# Redesigning a nanobody surface against a response regulator

Our target was a two-component system response regulator from the Bacteroidota/Chlorobiota group, and the sequence shown may be only one domain of it. Response regulators are the proteins that bacteria use to turn a sensed signal into a cellular response.

Target sequence: MKPGSRILIVDDNDDFRFMLATALQNHGYLVTEAADGEEALTKLKTTNNDMAIVDLDMPKLNGLALSKKVKDAAPDFPIIMVTGYAQFYSAAEILSVGVDAFLQKPVPMEKLLDVINRM

The binder was a nanobody, a single antibody domain that reaches its target mainly through three loops, CDR1, CDR2 and CDR3.

Starting binder: QVQLQESGGGLVQAGGSLRLSCAASGRTDSILIIGWFRQAPGKEREFVAAITWINGRTKYVDSVKGRFTISRDNSKNTVYLEMNSLKPEDTAVYYCGALVKLEFTLNSPESYDYWGQGTQVTVSS

Predicted starting complex, target first:
Amino acid sequence: MKPGSRILIVDDNDDFRFMLATALQNHGYLVTEAADGEEALTKLKTTNNDMAIVDLDMPKLNGLALSKKVKDAAPDFPIIMVTGYAQFYSAAEILSVGVDAFLQKPVPMEKLLDVINRM
Amino acid sequence: QVQLQESGGGLVQAGGSLRLSCAASGRTDSILIIGWFRQAPGKEREFVAAITWINGRTKYVDSVKGRFTISRDNSKNTVYLEMNSLKPEDTAVYYCGALVKLEFTLNSPESYDYWGQGTQVTVSS
Repeated sequence: MKPGSRILIVDDNDDFRFMLATALQNHGYLVTEAADGEEALTKLKTTNNDMAIVDLDMPKLNGLALSKKVKDAAPDFPIIMVTGYAQFYSAAEILSVGVDAFLQKPVPMEKLLDVINRM
Repeated sequence: QVQLQESGGGLVQAGGSLRLSCAASGRTDSILIIGWFRQAPGKEREFVAAITWINGRTKYVDSVKGRFTISRDNSKNTVYLEMNSLKPEDTAVYYCGALVKLEFTLNSPESYDYWGQGTQVTVSS
């Protein structure tokens, strides 16, 4: 993704989401924010997003189901999943979604920017 | 331990076709994703296509969409890259890689733990 691309961030942690949005904006990206899956789906319909970063550590939201719904409708839409609990997901679960990256938190900003740039 | 062997490379005229094979052996039950990468002289290894081992989901780099097809044959532990409408800029050594870790970036060579030796594809104009 080039600078100027729009990245949707889906994360129910306000502090993480604001910090990540600020960092991405400082590197030239446009940012759309969502605190839950319903908000994320709404913003995907109402704003042109070029990719998404989906935090799976949201107790009230099934980030896997959200991501699978998006990928089933738009297989080429890049999705990066992040979690602090990677050990609780099976390979079958993650691969069935079709995400472009699955990353263990903490993800250093330099690594996240490199992954975004490859999308 | 996973072993990979590519085959099917060669010299072909522009507009032609080739089918590459990536045969996997060893601990193939550990494979999550097979990716094809290519490396032209003086360039870094770049992503071409990937397929998930279990359920056959595919991803392609934009420059090959509509021309290349990745597929698998579960009974033979083999992944294929069918390359059609070949162009001189497709000239490279093609490598298959096996990704065995759940933490990954699909199009990053650093996510792939095992590699074949490569097969040369040369597309003449």

Residues were numbered sequentially along each chain, not by an antibody scheme. Every structure and every effect on binding described here was computed, never measured, so please take them as reasonable guesses.

The site on the target combined two characters. One was greasy: Ala91, Ile94 and Leu95 on a helix, with Ala101 and Phe102 on a neighbouring strand. The other was charged, with Lys68, Asp72, Asp100, Lys111, Asp114 and Arg118 spread around it. In the starting model, CDR3 lay along the strand and reached Arg118, while CDR1 and CDR2 covered the helix and nearby loops. In each round, we compared a variant with the reference, meaning the best design so far.

## Leucine in place of Phe104

Benchmarked against the reference, this CDR3 variant was predicted to rank far lower for binding, so the reference stayed. Phe104 had packed against the target's Ile94, Leu95, Ala101 and Phe102, and its backbone had bonded to that of Phe102. Leu104 could not be placed reliably, so its contacts are unknown. The loss of an aromatic ring may have mattered here.

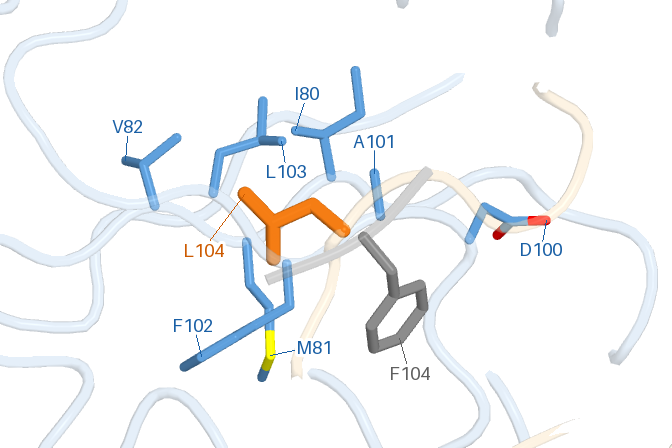
Leucine in place of Phe104, laid onto the earlier design's pose, with the old side chain gray, the new one orange and the target's residues blue, including Ala101, Phe102 and Leu103. Each close-up shows one of several predicted models, with close polar atoms joined by dashes; the text counts only contacts that most of the models share.

## Tyrosine in place of Asn55

The predicted binding call for this CDR2 replacement was essentially unchanged, and the reference was kept. Asn55 had used its side chain to hydrogen-bond to the backbone of the target's Leu95. Tyr55 gave that up and packed against Ala92, Leu95 and Ser96 instead. Perhaps the added aromatic surface roughly paid for the lost polar contact.

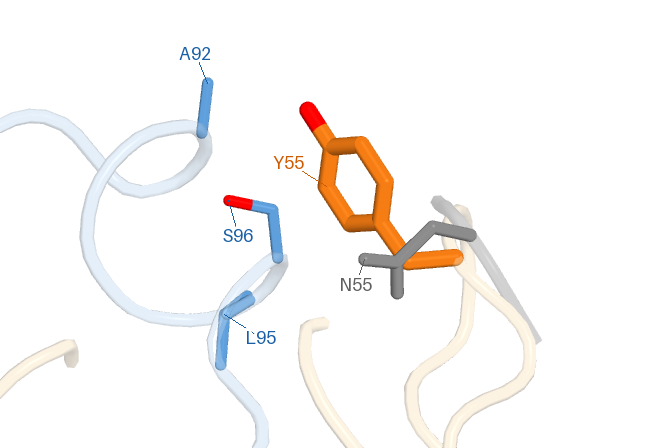
Tyrosine in place of Asn55, with the target's Ala92, Leu95 and Ser96.

## Phenylalanine in place of Leu32

Under this CDR1 replacement, the modelled affinity moved sharply downward, and the reference stood. Leu32 had rested on the target's Ala91. The model gave no trustworthy position for Phe32, so we had no new contacts to read. The larger ring may simply have been too bulky for this spot.

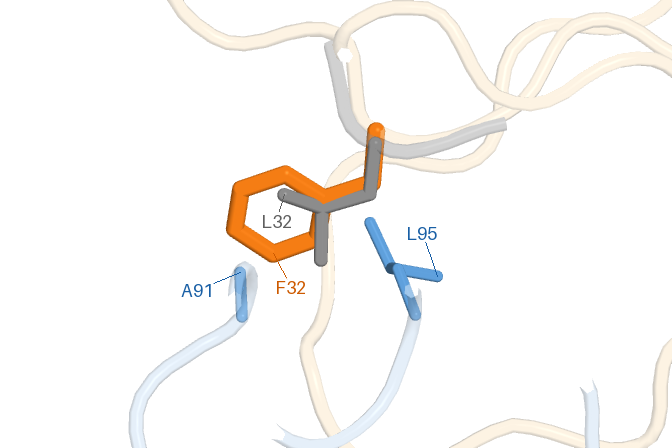
Phenylalanine in place of Leu32, with the target's Ala91 and Leu95.

## Threonine in place of Ser108

The binder bearing Thr108 was expected to stick to the target less well than the reference, which therefore remained in place. Ser108, late in CDR3, had packed against the target's Arg118, and Thr108 did the same. Elsewhere, the binder's Leu102 lost its contact with Tyr89. Those contacts alone don't convincingly explain the drop.

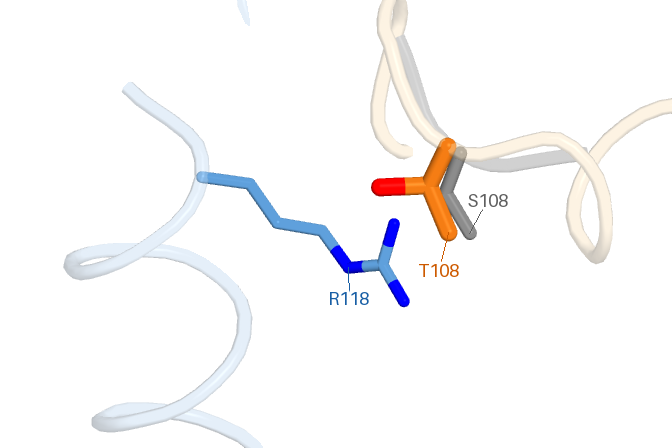
Threonine in place of Ser108, with the target's Arg118.

## Valine in place of Leu102

Predicted binding deteriorated versus the reference, and the replacement was dropped. Leu102, in CDR3, had touched the target's Tyr89, Ala91, Ile94 and Phe102; Val102 kept only Ala91 and Phe102. In CDR2, Arg57 also lost its salt bridge with Asp72. A likely reason is that the shorter side chain filled less of the greasy surface.

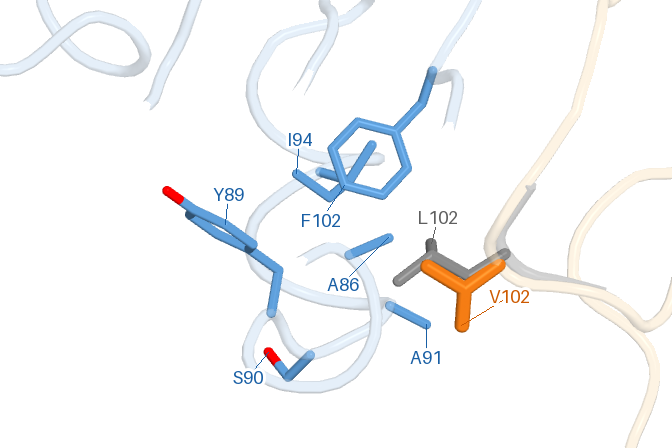
Valine in place of Leu102, with the target's Tyr89, Ala91, Ile94 and Phe102 among the residues drawn.

## Aspartate in place of Ser108

This replacement was a predicted gain for binding, and it became the new reference. Where Ser108 had only packed against the target's Arg118, Asp108 packed there and formed a salt bridge as well. It also sat near Asp114, a like charge, and a few neighbouring CDR3 contacts disappeared. The attraction between opposite charges probably outweighed those costs.

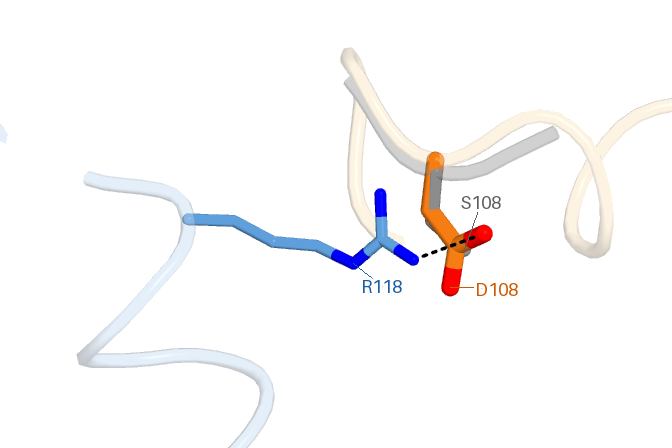
Aspartate in place of Ser108, with the target's Arg118.

## Isoleucine in place of Leu102

Benchmarked against the reference, now carrying Asp108, the Ile102 variant was predicted to rank lower, and it was set aside. Leu102 had packed against the target's Ala91, Ile94 and Phe102. Ile102 kept all three and added Tyr89 and Ser90, although the neighbouring Glu103 lost its side-chain hydrogen bond to the backbone of Gln104. A longer contact list did not bring a better result, and the contacts at position 102 don't tell us why.

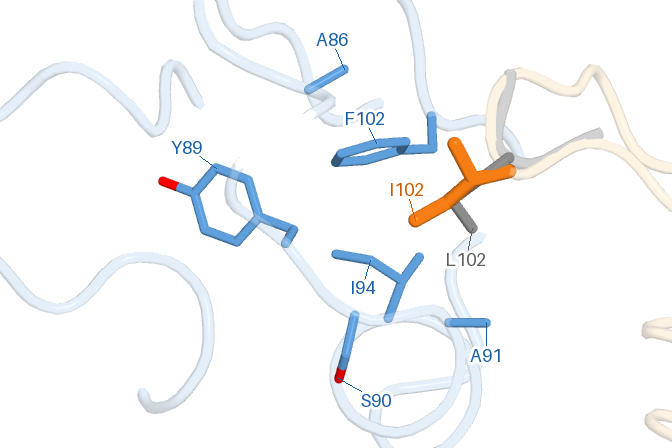
Isoleucine in place of Leu102, with the target's Tyr89, Ser90, Ala91, Ile94 and Phe102 among the residues drawn.

## Leucine in place of Phe104, on the Asp108 background

The predicted binding call was again much weaker than the reference, which was retained. Phe104 still held its greasy contacts with the target's Ile94, Leu95, Ala101 and Phe102, and Leu104 still had no dependable placement. With the same result on two backgrounds, the need for an aromatic ring looked a little more plausible.

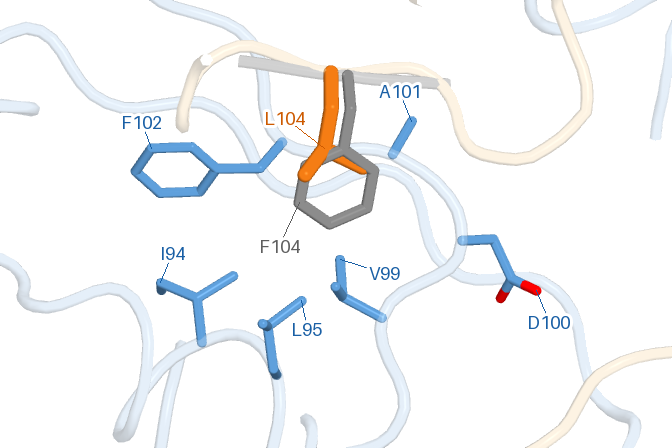
Leucine in place of Phe104 on the Asp108 background, with the target's Ile94, Leu95, Ala101 and Phe102 among the residues drawn.

## Glycine in place of Thr105

Under this CDR3 replacement, the predicted affinity moved downward, and the reference was unchanged. Thr105 had packed against the target's Ala101. Gly105, with no side chain to offer, made only faint contact with Asp100 and Ala101. The lost side-chain surface is a reasonable explanation.

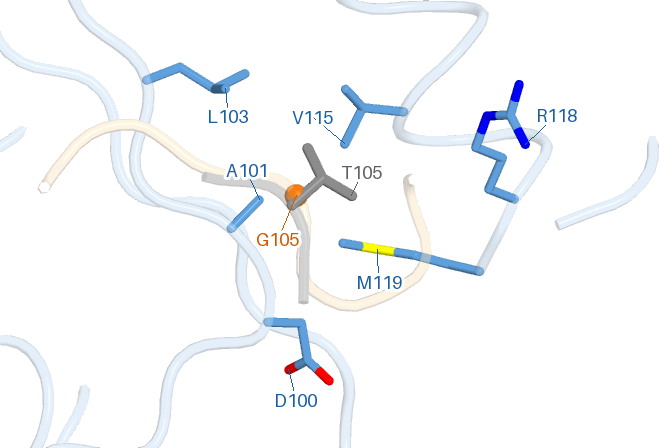
Glycine in place of Thr105, with the target's Asp100 and Ala101 among the residues drawn.

## Tryptophan in place of Phe104

The binder bearing Trp104 was predicted to stick to the target worse than the reference, so Phe104 remained. Trp104 kept the backbone hydrogen bond with Phe102 and the packing on Ala101 and Phe102. It exchanged Ile94 and Leu95 for Val99 and Asp100, while the binder's Leu102 let go of Ala91 and Ile94. Trp104 was aromatic, but probably too large to keep the original packing.

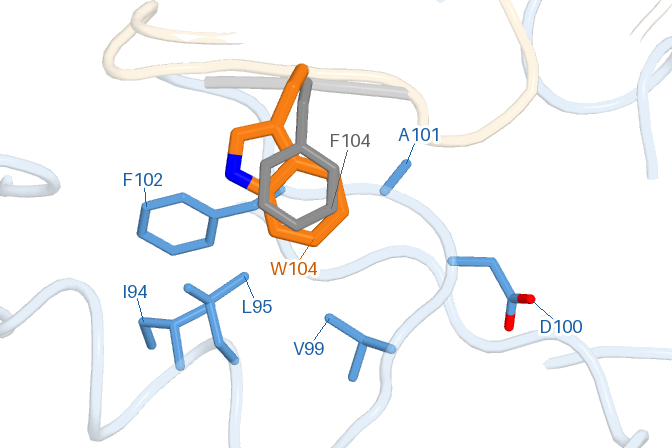
Tryptophan in place of Phe104, with the target's Ile94, Leu95, Val99, Asp100, Ala101 and Phe102.

## Alanine in place of Asn107

Predicted binding deteriorated versus the reference, and Asn107 was kept. This CDR3 side chain had hydrogen-bonded to the backbone of the target's Arg118. Ala107 could not replace that bond and made only slight contact with Arg118. Losing the polar group likely accounts for the drop.

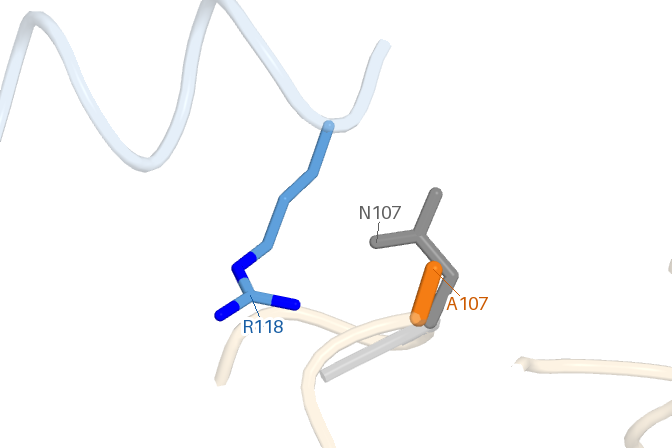
Alanine in place of Asn107, with the target's Arg118.

## Valine in place of Phe104

This replacement was a large predicted loss for binding, and the reference held. Phe104 had the same packing and backbone bond as before, while Val104 could not be positioned with any confidence. Like leucine, valine is greasy but smaller and not aromatic, which may be why it fell short.

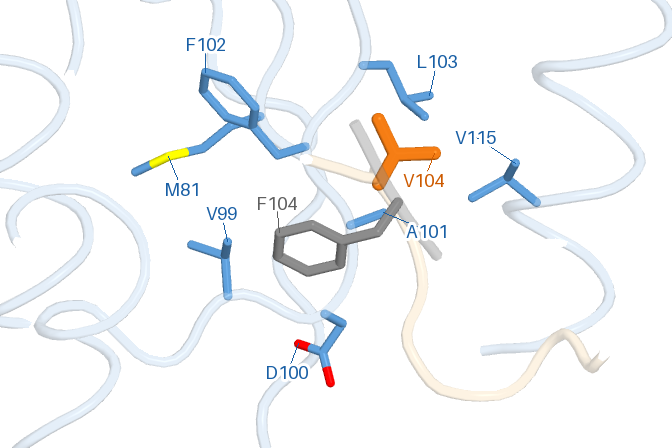
Valine in place of Phe104, laid onto the earlier design's pose, with the target's Ala101, Phe102 and Leu103 among the residues drawn.

## Tyrosine in place of Thr105

Benchmarked against the reference, the Tyr105 variant was predicted to rank far lower, and Thr105 stayed. On paper, the new residue did more: it packed against the target's Ala101, Val115, Arg118 and Met119, and its side chain hydrogen-bonded to the backbone of Arg118. However, Asn107 lost its own hydrogen bond to that same backbone. The bulky ring may have displaced a useful neighbour.

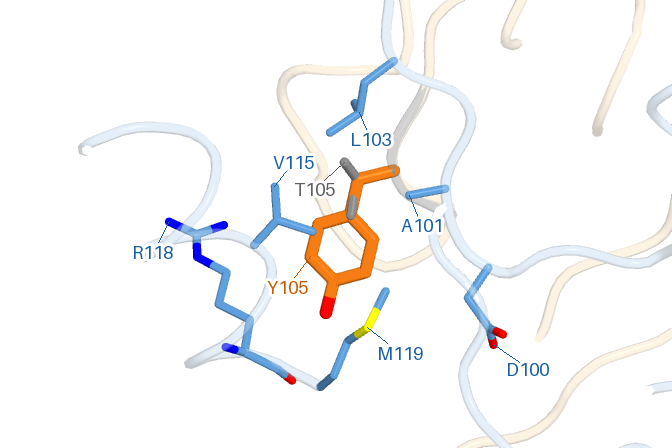
Tyrosine in place of Thr105, with the target's Ala101, Val115, Arg118 and Met119 among the residues drawn.

## Valine in place of Thr52, with valine in place of Leu106

The predicted binding call for this pair was improved, and both replacements entered the reference. In CDR2, Val52 packed against the target's Leu95, as Thr52 had. In CDR3, Val106 kept both the packing on Asp100 and the backbone hydrogen bond with it. Arg57 actually lost contacts, including its salt bridge with Asp72. The contacts therefore don't explain the gain, and we can't say which valine deserved the credit.

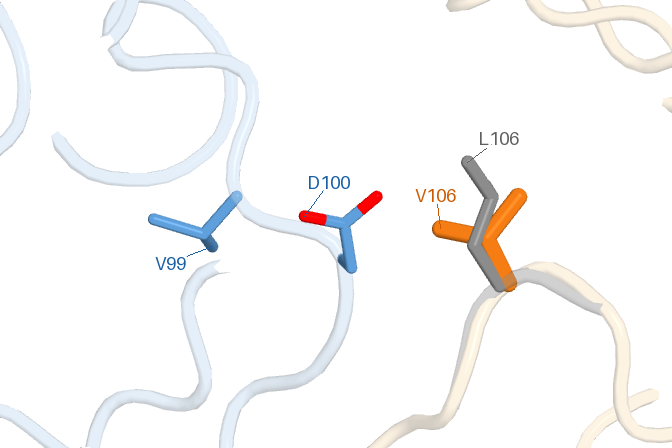
Valine in place of Leu106, with the target's Val99 and Asp100.

## Glutamine in place of Glu103, with leucine in place of Phe104

Under this CDR3 pair, the modelled affinity moved steeply downward, and neither replacement was kept. Glu103 had formed a salt bridge with the target's Lys111, and Phe104 had its usual greasy packing. Neither new residue could be placed reliably. Leu104 had done badly by itself, so this round could not show what Gln103 contributed.

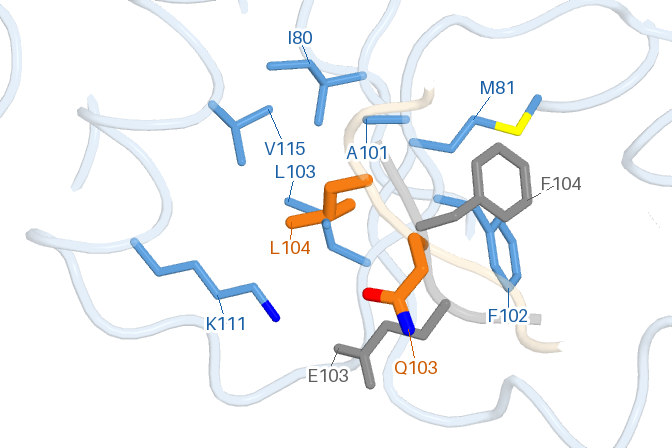
Glutamine in place of Glu103 and leucine in place of Phe104, laid onto the earlier design's pose, with the target's Ala101, Phe102 and Lys111 among the residues drawn.

## Tryptophan in place of Lys59

The binder bearing Trp59 was predicted to stick to the target far better than the reference, and it became the new reference. Lys59, in CDR2, had formed a salt bridge with the target's Asp100. Trp59 gave up that charge pairing but hydrogen-bonded to Asp100 and packed against Gly98. Nearby, Asn55 regained its bond to the backbone of Leu95, and Arg57 its salt bridge with Asp72. The large aromatic surface probably helped.

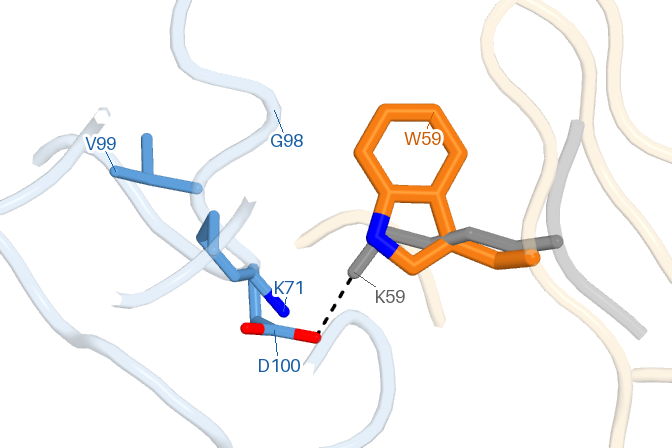
Tryptophan in place of Lys59, with the target's Lys71, Gly98, Val99 and Asp100.

## The design we ended with

The last reference was the best overall, and it was predicted to bind far better than the starting design. It carried Val52, Trp59, Val106 and Asp108.

Final binder: QVQLQESGGGLVQAGGSLRLSCAASGRTDSILIIGWFRQAPGKEREFVAAIVWINGRTWYVDSVKGRFTISRDNSKNTVYLEMNSLKPEDTAVYYCGALVKLEFTVNDPESYDYWGQGTQVTVSS

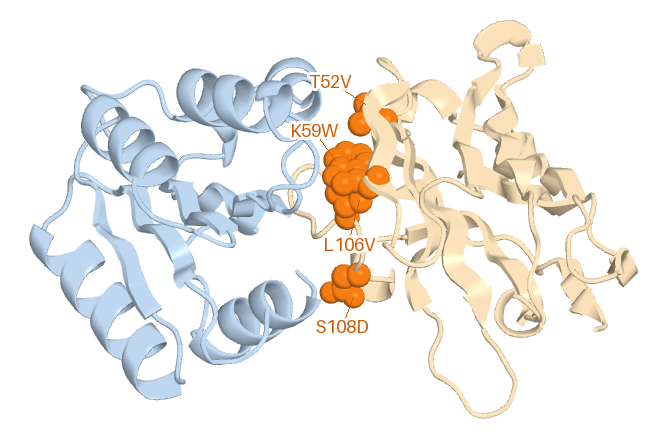
The whole final complex, with the target pale blue, the binder pale orange and the side chains that differ from the start shown as orange spheres.

## What this target wants from a binder

The predictions favored a greasy centre in CDR3. Position 104 wanted phenylalanine: leucine and valine fell far short, and tryptophan also lost ground. Position 102 preferred leucine to valine or isoleucine. Position 105 favored threonine, with glycine worse and tyrosine much worse.

Around Arg118, the predictions favored polar and acidic side chains. Asparagine at 107 outperformed alanine, and aspartate at 108 outperformed serine, which in turn outperformed threonine. Glu103 faced Lys111 and is sensible to keep, though it was never tested alone.

In CDR2, tryptophan at 59 was strongly favored over lysine. Position 55 seemed tolerant, with asparagine and tyrosine about equal. Valines at 52 and 106 helped as a pair, but their separate effects are unknown. In CDR1, leucine at 32 was much preferred to phenylalanine.

What to avoid, then, is trimming the greasy centre, or forcing large rings into positions 32, 104 and 105. More contacts did not reliably mean better predicted binding, as Ile102 and Tyr105 both showed. Whether any of these designs truly binds remains a question for the bench.